# Binding a helix and a strand edge of AMJ77_05700

An arginine stood out from one helix of the target, a long, charged side chain on a face otherwise rich in hydrophobic residues. Beside that helix ran the open edge of a β-strand. This was the site on the UPF0102 protein AMJ77_05700, from Chloroflexota. Every structure and binding effect here was computed rather than observed.

The target: MKPGRRDLGAFGERVAAAHLEAKGYRIRARNFRCREGEIDIVAEDGDSLVFVEVRTRRGDAFGSPAESVTEAKERRLLTVARAYLQQHNDVPPNQRIDVVAVKLSRGRLLVVEHIEGAIADRELD

The starting minibinder, of 64 residues: MEELIKLAKEYVKKKGYDEAVIKPDEDEEDGVYYLLIVKDKTAIVLIGESLKELEEVIKELMKE

The binder's third strand paired with the target's edge through backbone hydrogen bonds to Leu110 and Val112. Its sheet covered the target helix from Phe11 to Ala22, while its Asp25, Asp27 and Glu28 reached that arginine, Arg14. A script chose the mutations, and each candidate was built on the running best and compared with it.

## The charged rim and the strand pairing

The first candidate, Asp25Asn/Lys41Leu, was predicted to be probably indistinguishable from the running best. The binder's neutral Asn25 gave up the salt bridge to target Arg14. Its Leu41 kept a backbone hydrogen bond to target His114 and added packing there and on Glu116. A loss and a gain may have cancelled, and the starting design stayed.

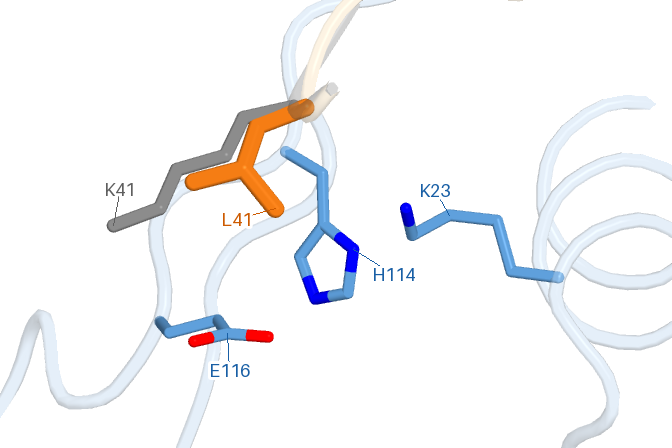
Lys41Leu, with the old side chain in gray, the new one in orange, and target Lys23, His114 and Glu116 in blue. Each close-up shows one of several predicted models, with close polar atoms joined by dashes; the text counts only contacts that most of the models share.

The predicted interaction between the target and the Lys41Gln/Ala43His/Glu53Asp variant suffered. Binder positions 41 and 43 had hydrogen-bonded to the target's strand, and position 53 had formed a salt bridge with target Arg108. The variant could not be placed reliably, so we cannot tell which change mattered.

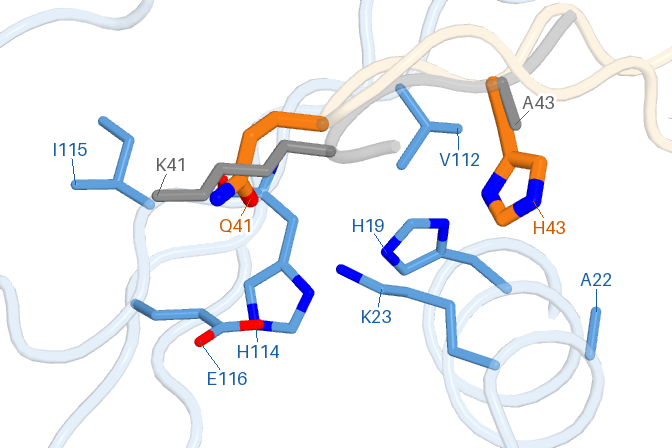
Ala43His and Lys41Gln, with target residues including His19, Val112 and His114.

With Asp25His, the modelled complex seemed more tightly bound, and this became the running best. Binder His25 only grazed target Ala18, and its position's salt bridge to target Arg14 was gone. However, the binder's Glu29 now leaned on that arginine and its Asp30 paired with the charge. The gain may have come from this resettled loop more than from the histidine's own contacts.

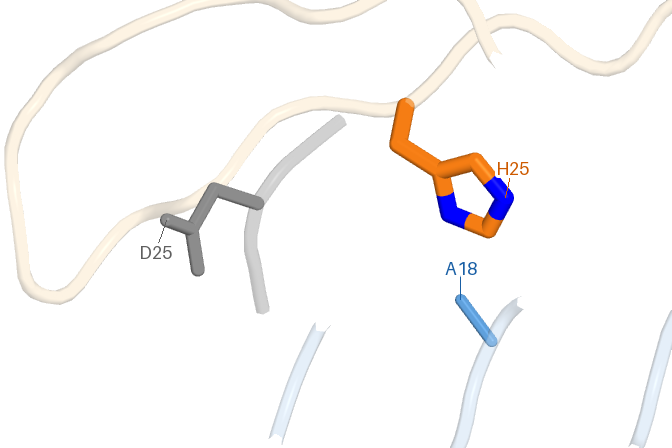
Asp25His near target Ala18, with the old binder laid onto the new pose.

## The sheet over the helix

For Lys23Ile, binding was expected to fall sharply. The binder's Lys23 had merely brushed target Ala22, yet with isoleucine there no dependable arrangement of the complex emerged. So light a contact does not explain so large an effect.

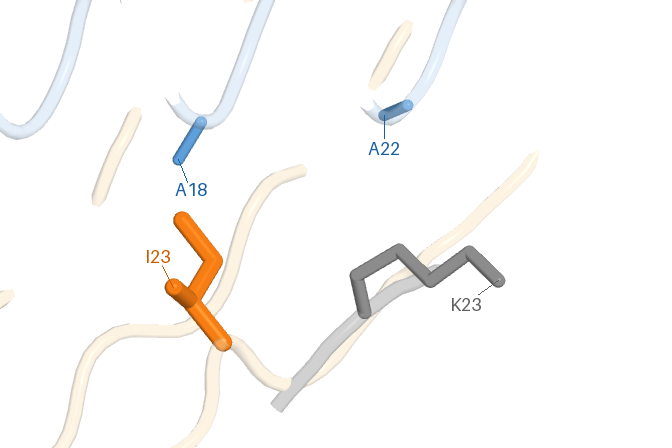
Lys23Ile near target Ala18 and Ala22, with the variant laid onto the earlier design's pose.

Tyr34Phe/Val38Ile/Ile47Val was flagged in the prediction as probably tighter than the running best, and all three mutations were carried forward. Binder Phe34, lacking tyrosine's hydroxyl, held target Phe11 and Val15 and also reached Ala18. Binder Ile38 spread from target Lys23 onto His19 and Ala22. The binder's smaller Val47 shed packing but kept its backbone bond to target Arg108. Better hydrophobic cover of the helix is a plausible reason, though no mutation was isolated.

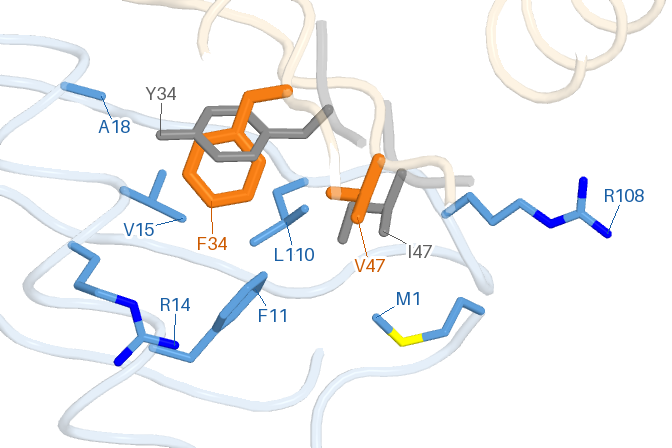
Ile47Val and Tyr34Phe, with target residues including Phe11, Val15, Ala18 and Arg108.

## The loops and the first strand

The computed interaction with the Asp40Phe variant suffered badly. Binder Asp40 had made slight contact with target Lys23, and the phenylalanine found no lasting partner. The whole binder shifted, pulling its Asp27 from target Arg14 and its Phe34 from target Phe11. Perhaps the aspartate had helped shape the loop leading into the pairing strand.

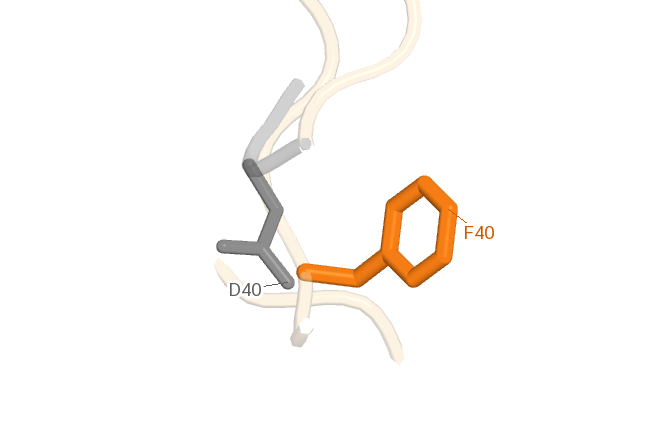
Asp40Phe, with no target residue close enough to be drawn.

With His25Asp/Asp30Gly, the predicted complex seemed more tightly bound, giving a new running best. The binder's restored Asp25 lay against target Arg14 and formed a salt bridge, while its Gly30 let go of that arginine and of target Met1. Replacing Asp25 had helped earlier, so its value apparently depended on the neighbouring loop, which glycine may have relaxed.

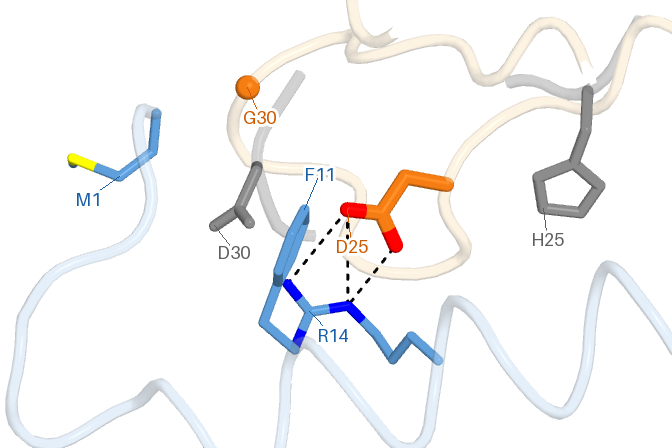
His25Asp and Asp30Gly near target Met1, Phe11 and Arg14, with the old binder laid onto the new pose.

For Glu19Tyr/Lys23His/Leu46Arg, the model expected binding to fall. Binder Tyr19 gained a hydrogen bond to the backbone of target Ala22, but binder His23 offered target Glu21 a hydrogen bond in place of a salt bridge. The binder's Arg46 still rested on target Leu109, while its neighbour Val47 lost the backbone bond to target Arg108. Weaker charge pairing or a frayed strand could have been responsible.

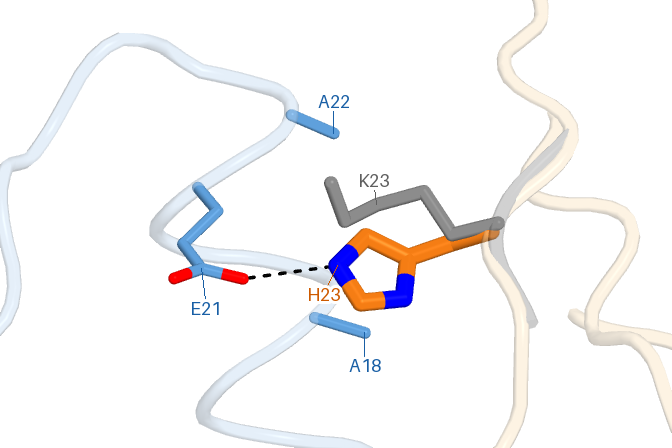
Lys23His beside target Ala18, Glu21 and Ala22.

## Where helix and strand meet

Val45Ala/Leu46Ile/Glu53Met was predicted to be much looser than the running best. Binder Ala45 kept its backbone bond to target Leu110 but no longer reached Val15. Binder Met53 touched target Arg108 without the former salt bridge, and binder Ile46 stayed on target Leu109. A cavity and a lost charge pair were both plausible costs.

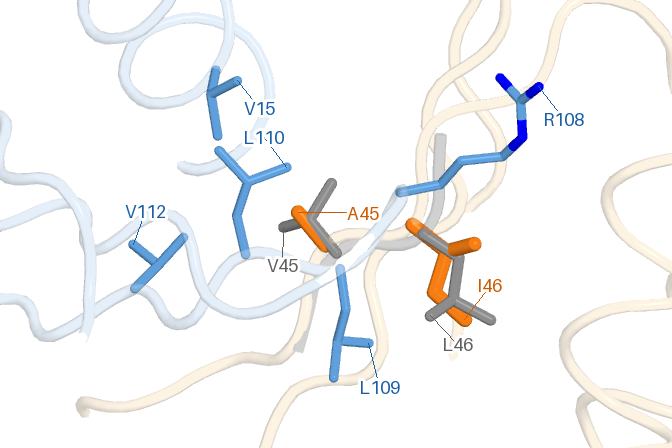
Val45Ala and Leu46Ile, with target residues including Val15, Leu109 and Leu110.

The modelled interaction with the Ala43Met/Leu61Tyr variant suffered heavily. Both larger side chains gained contacts: binder Met43 with target His19 and Val112, and binder Tyr61 with target Leu109 and the Arg106 backbone. But the binder's Val21, Lys23 and Leu36 each lost packing against the target helix, suggesting that the added bulk propped the sheet away.

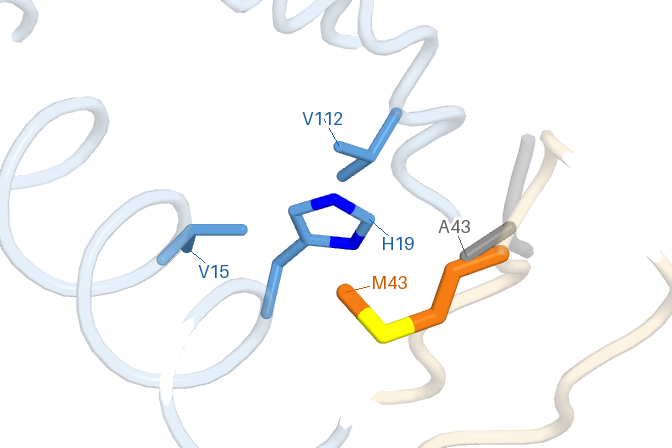
Ala43Met among target Val15, His19 and Val112.

## Along the helix face

With Asp25Gln/Gly30Lys, the computed complex seemed far more loosely bound. Neither new residue held on to the target, and its Arg14 lost both the salt bridge from binder position 25 and packing from binder Asp27. Removing Asp25 had been tolerated while Asp30 was present. Here both acids were absent, and the lysine may have made the loop still less welcoming to an arginine.

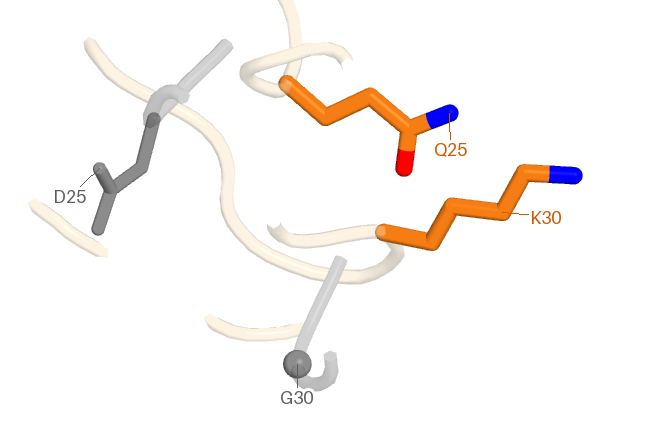
Asp25Gln and Gly30Lys, with the old binder laid onto the new pose and no target residue near enough to be drawn.

For Lys6Arg/Lys23Ile/Leu36Ile, binding was expected to rise, and this candidate became the running best. Binder Ile23 gave up the salt bridge to target Glu21 but lay across Ala18, Glu21 and Ala22. The binder's Ile36 and Ile38 also closed on target Ala22, while its Arg6 stayed out of the interface. Alanines leave room on a helix for branched hydrophobic side chains to nestle close. Yet Lys23Ile alone had fared very poorly in an earlier background, so its fit probably depended on its neighbours.

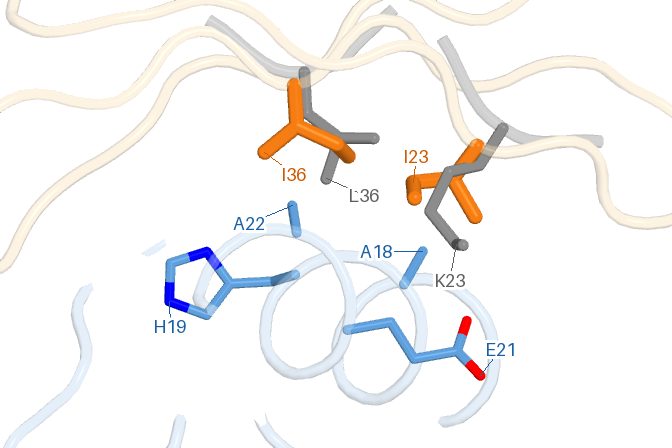
Lys23Ile and Leu36Ile against target Ala18, His19, Glu21 and Ala22.

The prediction flagged Phe34Leu as probably far looser than the running best. The ring had spanned target Phe11, Val15 and Ala18, whereas leucine only skimmed Phe11 and Ala18. The binder's Ile23 and Ile36 also slipped off target Ala22. This single mutation suggested that being hydrophobic was not enough here, and that the ring's breadth mattered.

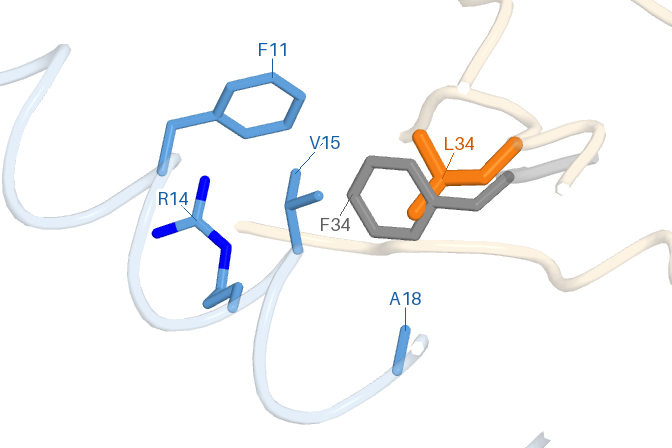
Phe34Leu beside target Phe11, Arg14, Val15 and Ala18.

The predicted interaction between the target and the Ile23Phe/Phe34Ile/Leu46Thr variant suffered greatly. The replaced residues had covered the target's helix and its Leu109, and no trustworthy placement was found for the variant. Losing the ring at binder position 34 would fit the previous result, but the other mutations may have contributed.

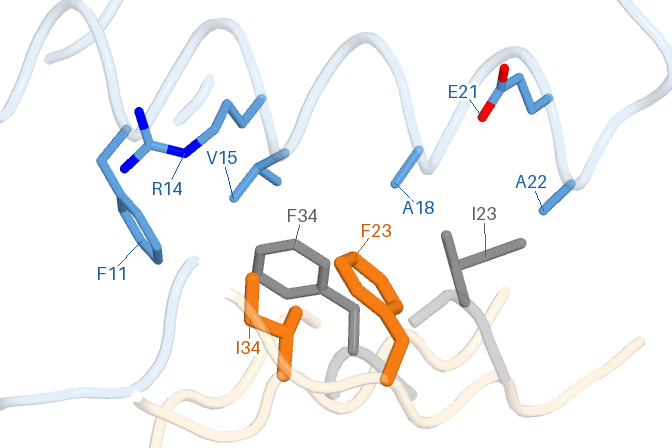
Phe34Ile and Ile23Phe, with target residues including Phe11, Val15, Ala18 and Ala22.

With Ile36Met/Lys41Gln/Leu61Thr, the modelled complex seemed much more loosely bound. Binder Gln41 added hydrogen bonds to target Lys23 and Glu116. Meanwhile binder Met36 traded target Ala22 for His19, and the binder's Val21, Ile23 and Ile38 left that alanine too. Its Thr61 scarcely reached target Leu109. The new polar contacts apparently could not repay the lost hydrophobic packing.

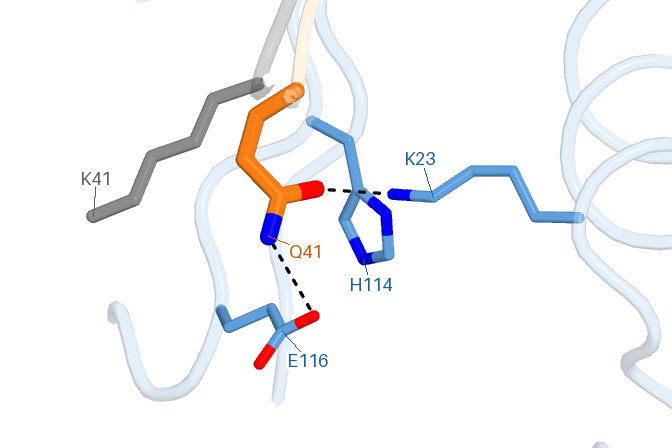
Lys41Gln beside target Lys23, His114 and Glu116.

For Ile23Leu/Val32Gln/Glu64Asp, the model expected binding to fall. Binder Leu23 kept target Ala18 and Ala22 but lost Glu21. Binder position 32 remained marginal and position 64 remained unengaged. Leucine's different branching may have mattered, though the contacts explain little.

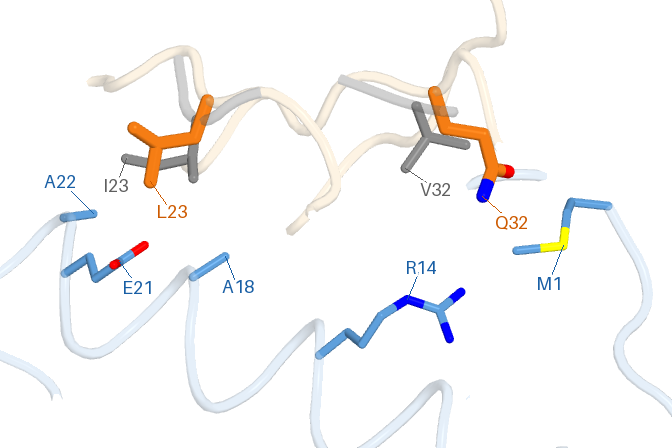
Ile23Leu and Val32Gln, with target Met1, Arg14, Ala18, Glu21 and Ala22.

## The strand edge

Leu46Phe/Glu49Asp/Glu64Ala was computed to be probably much looser than the running best. Binder Phe46 still sat on target Leu109, binder Asp49 left target Met1 for a salt bridge with Arg108, and binder Ala64 had no stable partner. However, the binder's Val47 came off target Phe11 and its Val57 off target Arg108, hinting that this end of the interface had been unsettled.

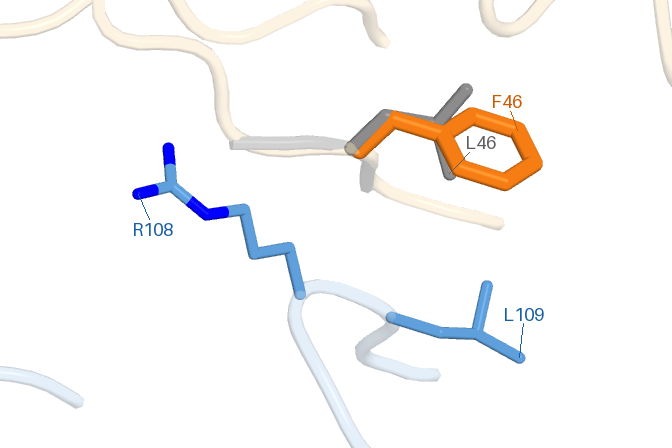
Leu46Phe beside target Arg108 and Leu109.

The predicted interaction with the Val45Glu variant suffered severely. Binder Val45 had nestled against target Val15 and Leu110, and with glutamate the binder found no reliable position. The likely reason was the cost of burying a charge among hydrophobic side chains.

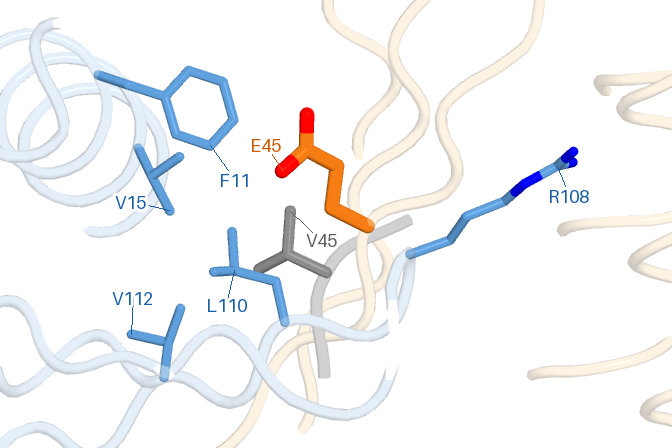
Val45Glu, with target residues including Phe11, Val15, Leu110 and Val112.

With Val21Leu/Lys41His/Val45Met, the computed complex seemed far more loosely bound. The binder's Val21 had touched target Ala22, its Lys41 had bonded to the backbone of target His114, and its Val45 had met target Val15 and Leu110. Methionine may have overfilled that last space, but the variant's structure was too uncertain to assign a cause.

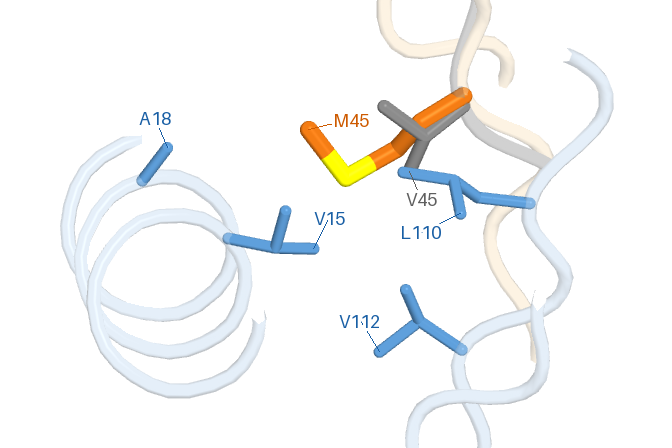
Val45Met among target Val15, Ala18, Leu110 and Val112.

## The interface as a whole

The overall best was the candidate that added Lys6Arg/Lys23Ile/Leu36Ile. It had a confidently modelled interface and was predicted to bind far better than the start, from which it differed by Lys6Arg/Lys23Ile/Asp30Gly/Tyr34Phe/Leu36Ile/Val38Ile/Ile47Val.

Its sequence: MEELIRLAKEYVKKKGYDEAVIIPDEDEEGGVYFLIIIKDKTAIVLVGESLKELEEVIKELMKE

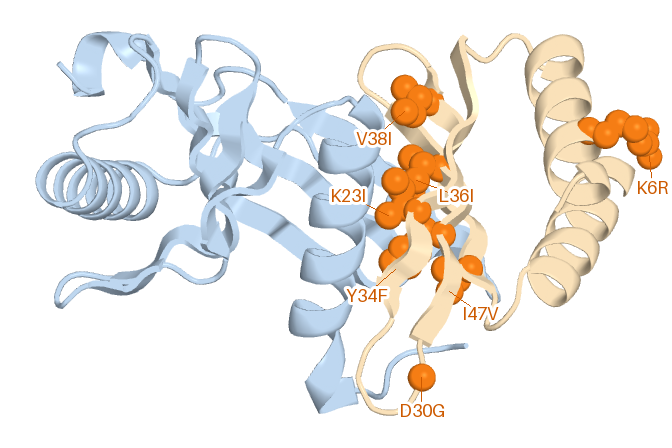
The whole final complex, with the target pale blue, the binder pale orange, and side chains that differ from the start as orange spheres.

So what did this target want from a binder? The predictions favored backbone pairing from binder positions 41, 43, 45 and 47 to target His114, Val112, Leu110 and Arg108, with a small alanine at binder position 43 and a compact valine at 45. Over the helix, they favored an aromatic ring at binder position 34 for target Phe11, Val15 and Ala18, and branched hydrophobic residues at binder positions 21, 23, 36 and 38 around target Ala22. At the margins, they favored an acid at or near binder position 25 for target Arg14, another at 53 for target Arg108, and leucines at 46 and 61 against target Leu109, although many of these preferences came from combined mutations.

The clearest things to avoid were glutamate at binder position 45, loss of the ring at 34, and phenylalanine in the loop at 40. New contacts at the edges were no predicted bargain when they came with lost packing on the helix.